Design review of an antibody Fv against an actinomycete VOC domain-containing protein

The starting design is an antibody Fv that sits across two strands and their connecting turn in a VOC domain-containing protein from Actinomycetes.

Starting design: VH: EVQLVQSGAEVKKPGSSVKVSCKASGYTFTDYYISWVRQAPGQGLEWMGVISPKYGITNYAQKFQGRVTITADESTSTAYMELSSLRSEDTAVYYCARERRKDEDDKDYWGQGTLVTVSS VL: NFMLTQPHSVSESPGKTVTISCTRSSGSIGRLYVQWYQQRPGSAPTTVIYENNKRPSGVPDRFSGSIDSSSNSASLTISGLKTEDEADYYCQSFDKFELDFVFGGGTKLTVL

Target: MDIKLSQCFIAVDDHEAALGFYRDALGLEVRNDVGFEGMRWVTLGSPTQPEVEVVLEPPVADPGATDADRQAAAELLAKGLLRAVNFRTADCDATFEQIRASGADVLQEPMDQPYGVRDCAFRDPAGNMVRFAQPRK

The predicted pose of the binder on its target:
Amino acid sequence: MDIKLSQCFIAVDDHEAALGFYRDALGLEVRNDVGFEGMRWVTLGSPTQPEVEVVLEPPVADPGATDADRQAAAELLAKGLLRAVNFRTADCDATFEQIRASGADVLQEPMDQPYGVRDCAFRDPAGNMVRFAQPRK
Amino acid sequence: EVQLVQSGAEVKKPGSSVKVSCKASGYTFTDYYISWVRQAPGQGLEWMGVISPKYGITNYAQKFQGRVTITADESTSTAYMELSSLRSEDTAVYYCARERRKDEDDKDYWGQGTLVTVSS
Amino acid sequence: NFMLTQPHSVSESPGKTVTISCTRSSGSIGRLYVQWYQQRPGSAPTTVIYENNKRPSGVPDRFSGSIDSSSNSASLTISGLKTEDEADYYCQSFDKFELDFVFGGGTKLTVL
């Protein structure tokens, strides 16, 4: 079986705020920006990883969702309970300082983990956890 | 009042290019996507592509990839669609449309259409 | 990509009801909204239904939209047909993986 990951979807409630984090602070490139029925999908990717994309999507695009479903999704998103995304970095401490300087919400300062990485974490503007890991070995 | 006013009809020879303009007024130009849709005589609507004028990011239907270029000029609030290597089957009315924005609009807004005739 | 299939033409008498179907070839019709457009001869299309079943201001309540998951289709229903309803009708949806729009083939409504 020869399959490859091409896209992952991250729910955001304010695409411009999310772009302030993913494009401006993290340095990801916008590759697509498309609207439908007043909703928005923005595709981002790393300049050095052209084969993989992150898609910033509406929290609930399914027309079958109830108002209760939409409210529950919004609450879970704000609590950071929907998605987490991990990025690899060559220098966790430098990555942390650069992202912190943007004013991003810090969840975890750089620390060494027992399984051989040094990582840090931030909350994106929508509430998702975003982690940056430097392999130590 | 939102208005999209397109350039006038054109007659072109096979192998040439056409550039259709779409001047927007009545709203903040960079806040809305502009799509281009064509309709050959007696045929249905066919989506060609879209531009986000704020970023200049485009997405084209695969059928037109390599022949279509969609651009936007923020200073004149004008979008453009250029189609190259024209063939007789490119004879159509070309529309621009401003896509609706959730919680602000209940419809898309369309230009009046531009007839492009490709004949030898 | 998926396709949206509509009947080529339908006809009905004034005062009667017509339903125009829009069947999605792959993936569920219910996963993303469907819009419906009316196009009178010589004019640009105009929206008559958005978000599956909502009407823009100025569209009469005799226009309605619905989704049928069992047939994987959307429907536009026009009751109390009037001669001014004679037009072409298109459904449209979105492919969030290819980031493009898909129109149905269109249906010519004749009011006799």
């Amino acid at each position: 079986m020869d399959i490859k990951l091409s896209q992952c979807f991250i729910a955001v409630d304010d695409h411009e705020a999310a772009l302030g984090f993913y494009r401006d602070a993290l340095g990801l490139e916008v590759r697509n920006d498309v609207g439908f029925e007043g909703m928005r999908w923005v595709t981002l990717g790393s300049p050095t990883q052209p084969e993989v994309e992150v898609v910033l999507e509406p929290p609930v695009a399914d027309p079958g969702a109830t108002d209760a479903d939409r409210q529950a999704a919004a609450e879970l998103l704000a609590k950071g309970l929907l998605r987490a995304v991990n990025f690899r970095t060559a220098d966790c401490d430098a990555t942390f300082e650069q992202i912190r300087a943007s004013g991003a919400d810090v969840l975890q300062e750089p620390m060494d983990q027992p399984y051989g990485v040094r990582d840090c974490a931030f909350r994106d503007p929508a509430g998702n956890m975003v982690r940056f890991a430097q392999p130590r070995k | 009042e939102v208005q999209l006013v397109q350039s006038g009809a054109e007659v072109k020879k096979p192998g040439s290019s056409v550039k259709v303009s779409c001047k927007a007024s009545g709203y903040t130009f960079t806040d809305y996507y502009i799509s281009w849709v064509r309709q050959a005589p007696g045929q249905g609507l066919e989506w060609m592509g879209v531009i986000s004028p704020k970023y200049g990011i485009t997405n084209y239907a695969q059928k037109f990839q390599g022949r279509v270029t969609i651009t936007a000029d923020e200073s004149t609030s004008t979008a453009y669609m250029e189609l190259s290597s024209l063939r007789s089957e490119d004879t159509a009315v070309y529309y621009c449309a401003r896509e609706r924005r959730k919680d602000e609009d209940d419809k898309d807004y369309w230009g009046q259409g531009t007839l492009v005739t490709v004949s030898s | 990509n998926f396709m949206l299939t509509q009947p080529h033409s339908v006809s009905e008498s004034p005062g009667k009801t017509v339903t125009i179907s829009c069947t999605r070839s792959s993936g569920s019709i219910g996963r993303l909204y469907v819009q419906w457009y009316q196009q009178r001869p010589g004019s640009a299309p105009t929206t008559v239904i958005y978000e599956n079943n909502k009407r823009p201001s100025g569209v009469p309540d005799r226009f309605s939209g619905s989704i049928d998951s069992s047939s994987n289709s959307a429907s536009l229903t026009i009751s109390g047909l009037k001669t001014e309803d004679e037009a072409d009708y298109y459904c449209q949806s979105f492919d969030k993986f290819e980031l493009d729009f898909v129109f149905g083939g269109g249906t010519k409504l004749t009011v006799l």

All structures here are computer models, and all binding effects are predicted from them, not measured. Binder residues carry HC (heavy chain) or LC (light chain), unprefixed residues are the target's, and numbering is sequential along each chain.

HC Tyr33 lies along Asp33 to Gly35, while HC Lys54 and HC Tyr55 reach a helix at Glu16. HC Arg100 meets Glu37 in the turn. The third LC loop covers Phe9, Val34, Phe36 and Trp41, and LC Arg31 pairs with Asp62. This design is the first reference, meaning the best so far, on which each round builds.

Round 1. HC p.Glu99Ile and HC p.Lys102Gln replace a glutamate that grazes Gly35 and Phe36 and a lysine resting on Gly38. The pair is predicted to be deleterious and is dropped. The model cannot place this variant reliably, so contacts offer no explanation.

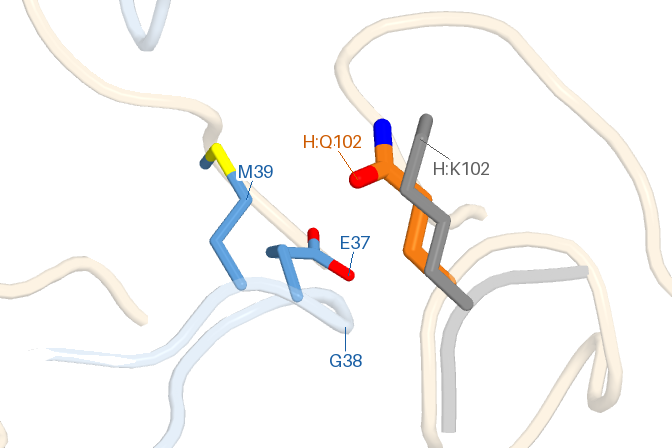
HC p.Lys102Gln, with the old side chain gray, the new one orange, and target Glu37, Gly38 and Met39 blue. Each close-up shows one of several predicted models, with close polar atoms joined by dashes; the text counts only contacts that most of the models share.

Round 2. HC p.Lys102Thr changes the same lysine at Gly38, and LC p.Gln35Asn shortens a side chain lying against Glu37. The variant is predicted to bind more weakly, and the reference stands. Its placement is again uncertain, and neither substitution can be singled out.

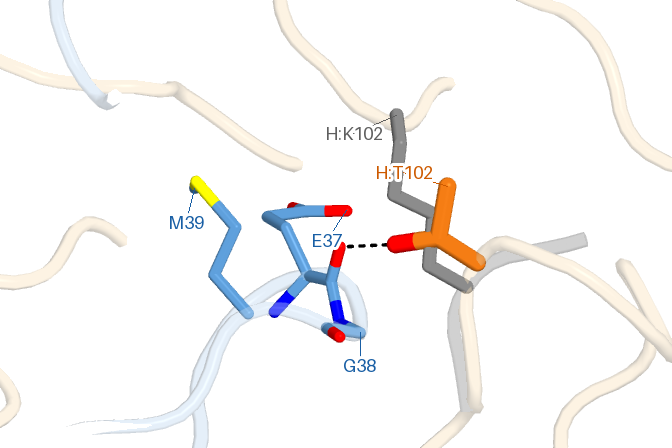
HC p.Lys102Thr beside target Glu37, Gly38 and Met39.

Round 3. LC p.Lys96Tyr replaces a lysine that leans on Trp41 and forms a salt bridge with Glu57. It is predicted to be strongly beneficial and enters the reference. The tyrosine contacts Phe9, Val34 and Trp41 and hydrogen-bonds to Thr43. Elsewhere, HC Asn59 gains a hydrogen bond to Asn32, and LC Arg31 loses Asp62. Covering this nonpolar patch with a ring probably outweighs the lost salt bridges.

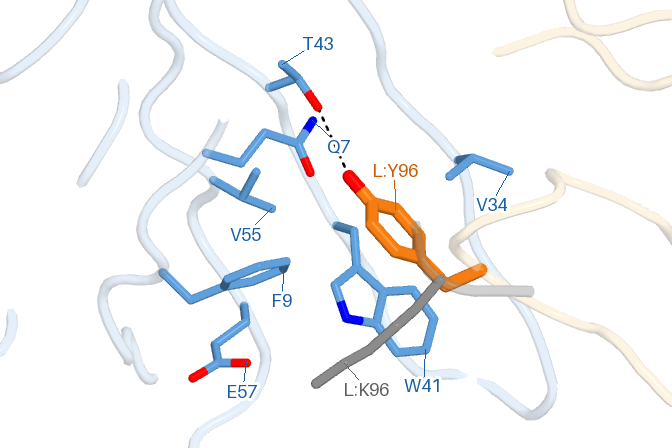
LC p.Lys96Tyr among target Phe9, Val34, Trp41, Thr43 and Glu57.

Round 4. HC p.Val50Ile enlarges a residue with no consistent target contact. The design is predicted to bind more tightly, so the isoleucine is carried forward. It just reaches Val34 and Gly35. The extra carbon may fill a small gap, though such faint contact is thin evidence.

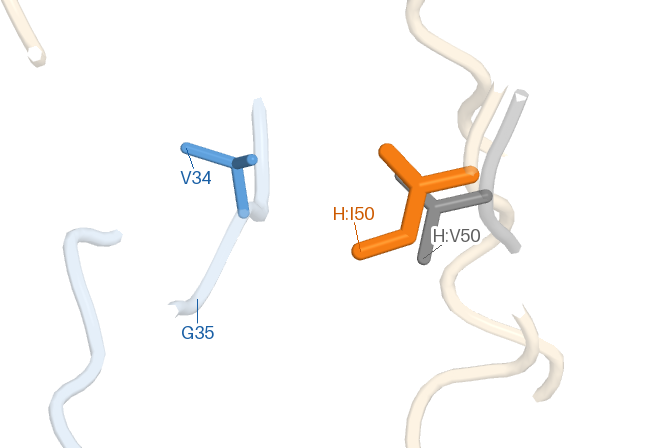
HC p.Val50Ile near target Val34 and Gly35.

Round 5. LC p.Tyr96Arg exchanges the tyrosine that contacts Phe9, Val34, Trp41 and Thr43. Much weaker binding is predicted, and tyrosine stays. Arginine restores the Glu57 salt bridge but gives up the ring's packing. Together with the original lysine, this suggests that the site rewards nonpolar coverage more than charge pairing.

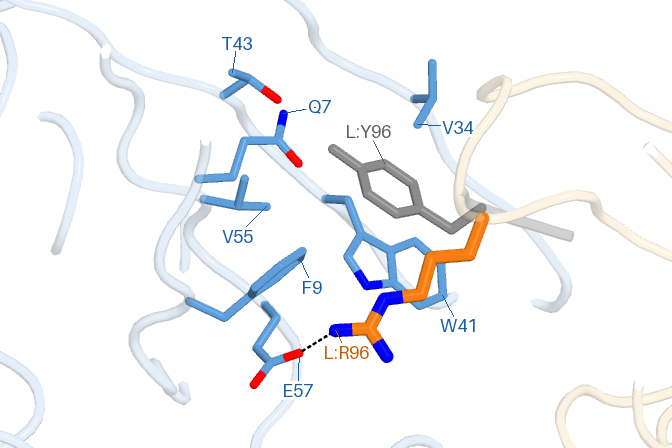
LC p.Tyr96Arg among target Phe9, Val34, Trp41, Thr43 and Glu57.

Round 6. HC p.Arg101Leu alters a residue that skims Gly38, while LC p.Phe101Lys replaces a ring lying over Val34, Gly35 and Phe36. Together they are predicted to be beneficial, and both join the reference. The leucine lightly touches Gly38 to Arg40, and the lysine keeps contact with Phe36. HC Trp47 and HC Ile50 now also meet Phe36, and LC Arg31 regains Asp62. Repacking around Phe36 may explain the gain, but the credit cannot be divided.

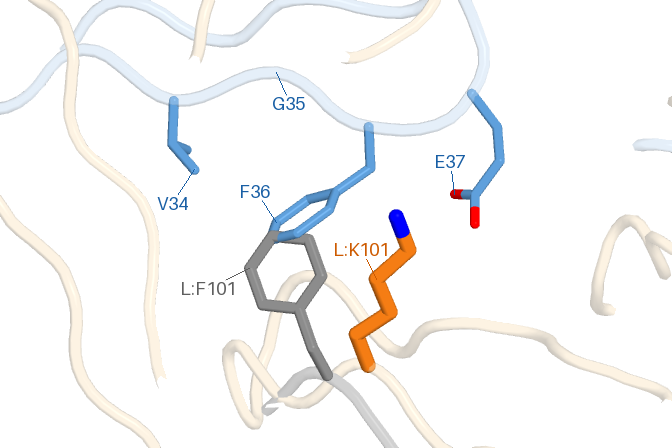
LC p.Phe101Lys alongside target Val34 to Glu37.

Round 7. HC p.Asp108Glu and LC p.Asp100Ser change two aspartates, neither in lasting contact with the target. The predicted effect is deleterious, and neither is kept. The glutamate still makes no steady contact, the serine brushes Phe36, and LC Phe94 loses Glu37 and Met39, hinting at an indirect cost.

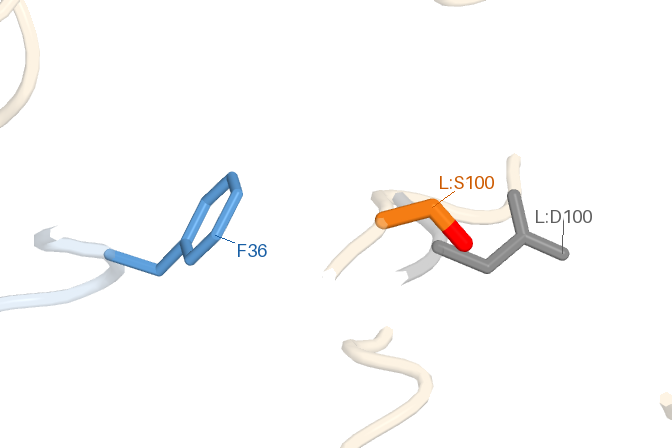
LC p.Asp100Ser near target Phe36.

Round 8. LC p.Leu99Tyr replaces a leucine that only grazes Asn32 and Val34, and LC p.Asp100Ser again removes the noncontacting aspartate. This combination is predicted to be neutral, leaving the reference unchanged. The tyrosine settles against Val34 and Trp41, and the serine skims Phe36. Hydrogen bonds from LC Tyr33 to Arg70 and LC Gln92 to Glu37 disappear, perhaps offsetting the added packing.

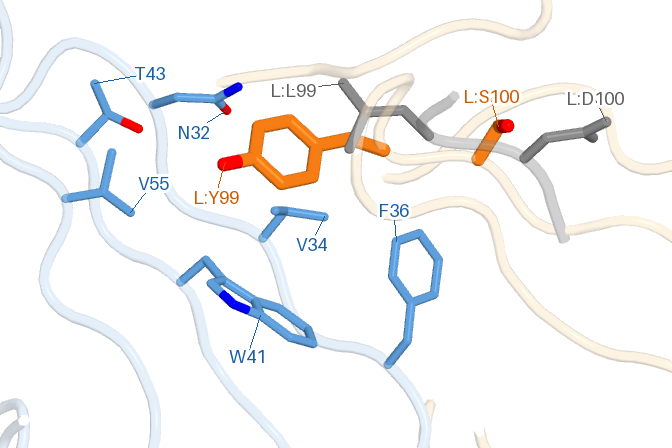
LC p.Leu99Tyr and LC p.Asp100Ser with target Asn32, Val34, Phe36 and Trp41.

Round 9. HC p.Ile50Val and HC p.Ile57Thr shrink isoleucines resting on Phe36 and Asn32, respectively. The variant is predicted to bind more weakly and is set aside. Both contacts persist, and threonine adds a hydrogen bond to the Asp33 backbone, but LC Phe94 loses Phe36 and LC Gln92 loses Glu37. Undoing round 4 plausibly contributes, although the threonine's own effect is unknown.

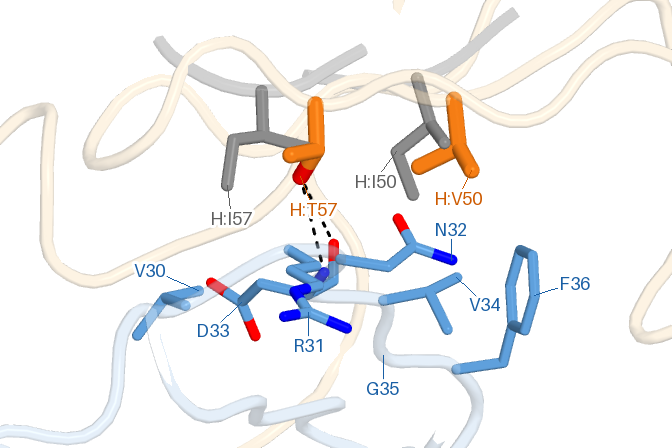
HC p.Ile57Thr and HC p.Ile50Val along target Val30 to Phe36.

Round 10. HC p.Glu99Ser shortens a residue now lying against Phe36, and LC p.Phe94Tyr adds a hydroxyl to a ring contacting Phe36, Glu37, Met39 and Trp41. Predicted to be strongly deleterious, the pair is discarded. Serine has no steady contact, tyrosine retains only Phe36 and Glu37, and HC Asp108 comes near the like-charged Glu37. Poorer packing around the turn is a likely cause, arising from either substitution or both.

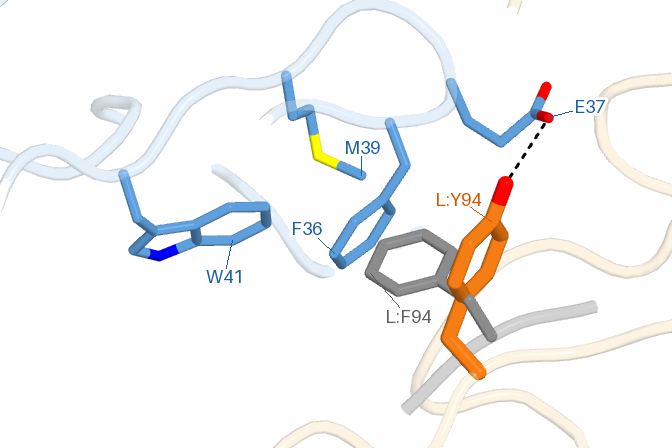
LC p.Phe94Tyr with target Phe36, Glu37, Met39 and Trp41.

Round 11. HC p.Tyr33Pro replaces a tyrosine that lies along Asp33 to Gly35 and hydrogen-bonds to Asp33 and Arg40, while LC p.Arg31Asn replaces the salt-bridge partner of Asp62. Binding is predicted to be far weaker, so the reference holds. Proline makes no lasting contact, asparagine just reaches Pro63, and the Fv shifts, with HC Trp47 and HC Ile50 leaving Phe36. Losing a foothold on each chain probably unsettles the interface.

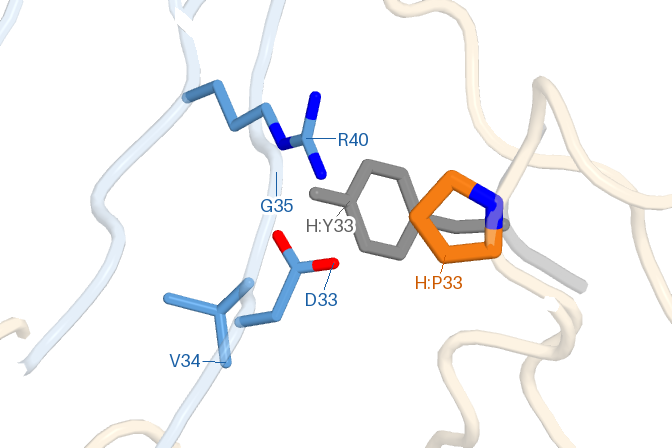
HC p.Tyr33Pro beside target Asp33, Val34, Gly35 and Arg40.

Round 12. LC p.Leu99Tyr, now alone, replaces the leucine at the fringe of Asn32 and Val34. It is predicted to be neutral and is not adopted. The ring again meets Val34 and Trp41. LC Tyr96 already contacts both, so further coverage may add little.

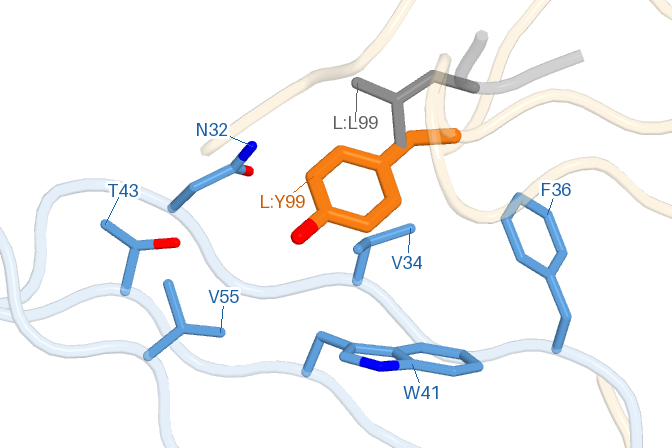
LC p.Leu99Tyr near target Asn32, Val34 and Trp41.

Round 13. LC p.Asp100Ser by itself changes the aspartate that lacks a steady target contact. Weaker binding is predicted, and aspartate remains. The serine's faint touch on Phe36 does not explain this. The substitution could account for round 7, but why no net cost appears alongside LC Tyr99 in round 8 is unclear.

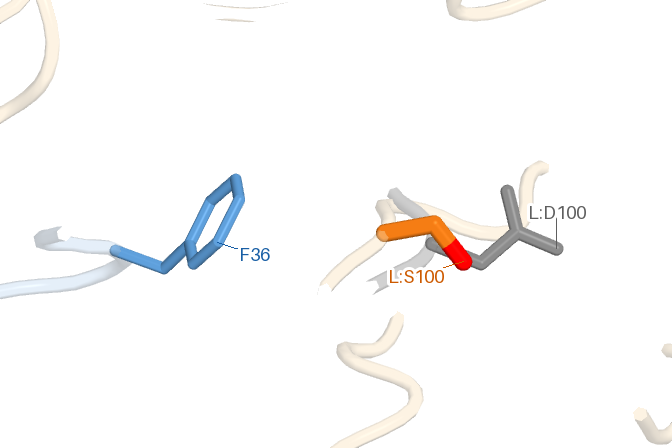
LC p.Asp100Ser beside target Phe36.

Round 14. LC p.Leu32Met swaps a side chain in marginal contact with Pro63. Predicted binding is essentially unchanged, and the reference keeps leucine. Methionine touches Pro63 just as lightly. Glu37 trades hydrogen bonds with LC Gln35 and LC Gln92 for ones with LC Tyr37 and, through its backbone, HC Glu99, possibly an even exchange.

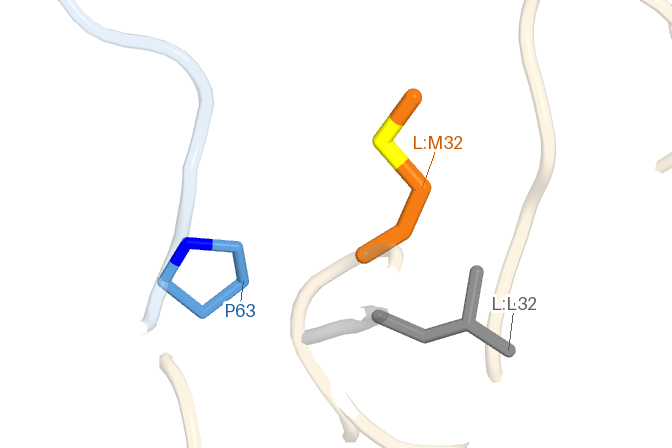
LC p.Leu32Met next to target Pro63.

Round 15. HC p.Tyr33Thr replaces the ring that spans Asp33, Val34, Gly35 and Arg40. The substitution is predicted to be strongly deleterious and is rejected. Threonine bonds to the Gly35 backbone but loses the packing and the hydrogen bonds to Asp33 and Arg40. Like proline, it appears too small to do the tyrosine's work, and here the cost traces to this position alone.

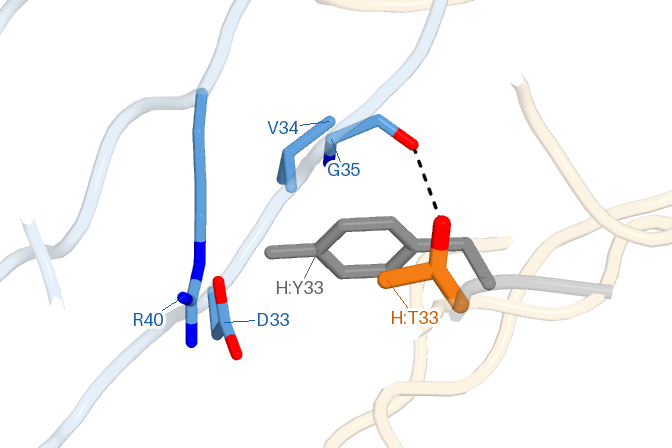
HC p.Tyr33Thr beside target Asp33, Val34, Gly35 and Arg40.

The best design is the reference from round 6, carrying HC p.Val50Ile, HC p.Arg101Leu, LC p.Lys96Tyr and LC p.Phe101Lys. It is predicted to bind much more tightly than the starting design, and its interface is modelled with confidence.

Final design: VH: EVQLVQSGAEVKKPGSSVKVSCKASGYTFTDYYISWVRQAPGQGLEWMGIISPKYGITNYAQKFQGRVTITADESTSTAYMELSSLRSEDTAVYYCARERLKDEDDKDYWGQGTLVTVSS VL: NFMLTQPHSVSESPGKTVTISCTRSSGSIGRLYVQWYQQRPGSAPTTVIYENNKRPSGVPDRFSGSIDSSSNSASLTISGLKTEDEADYYCQSFDYFELDKVFGGGTKLTVL

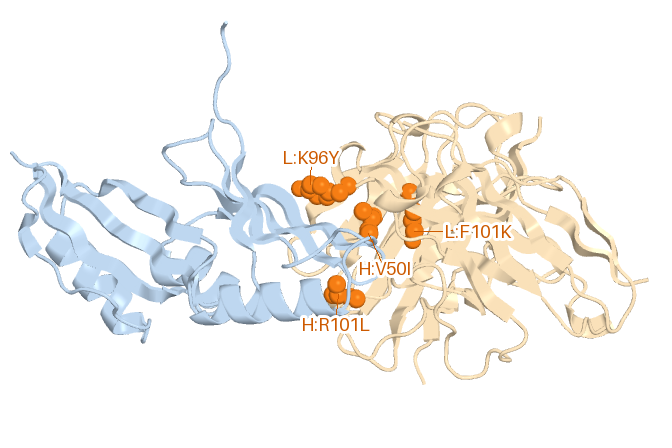
The final complex, with the target pale blue, the binder pale orange and the substituted side chains as orange spheres.

The predictions most clearly favor two tyrosines: LC Tyr96 over Phe9, Val34 and Trp41, and HC Tyr33 along the strand, hydrogen-bonded to Asp33 and Arg40. They also favor isoleucine over valine at HC 50, which helps enclose Phe36 together with HC Trp47, HC Glu99, LC Phe94 and LC Lys101. Support for HC Leu101 with LC Lys101, and for keeping HC Glu99 with LC Phe94, comes only from paired substitutions. In the favored model, Glu37 receives hydrogen bonds from HC Arg100, LC Gln35 and LC Gln92, so donors appear to suit the turn.

The predictions argue against a positive charge at LC 96, small residues at HC 33 and serine alone at LC 100. They give no reason to adopt tyrosine at LC 99 or methionine at LC 32. Where a ring covers these strands, they favor keeping it over trading it for a salt bridge or a lone hydrogen bond.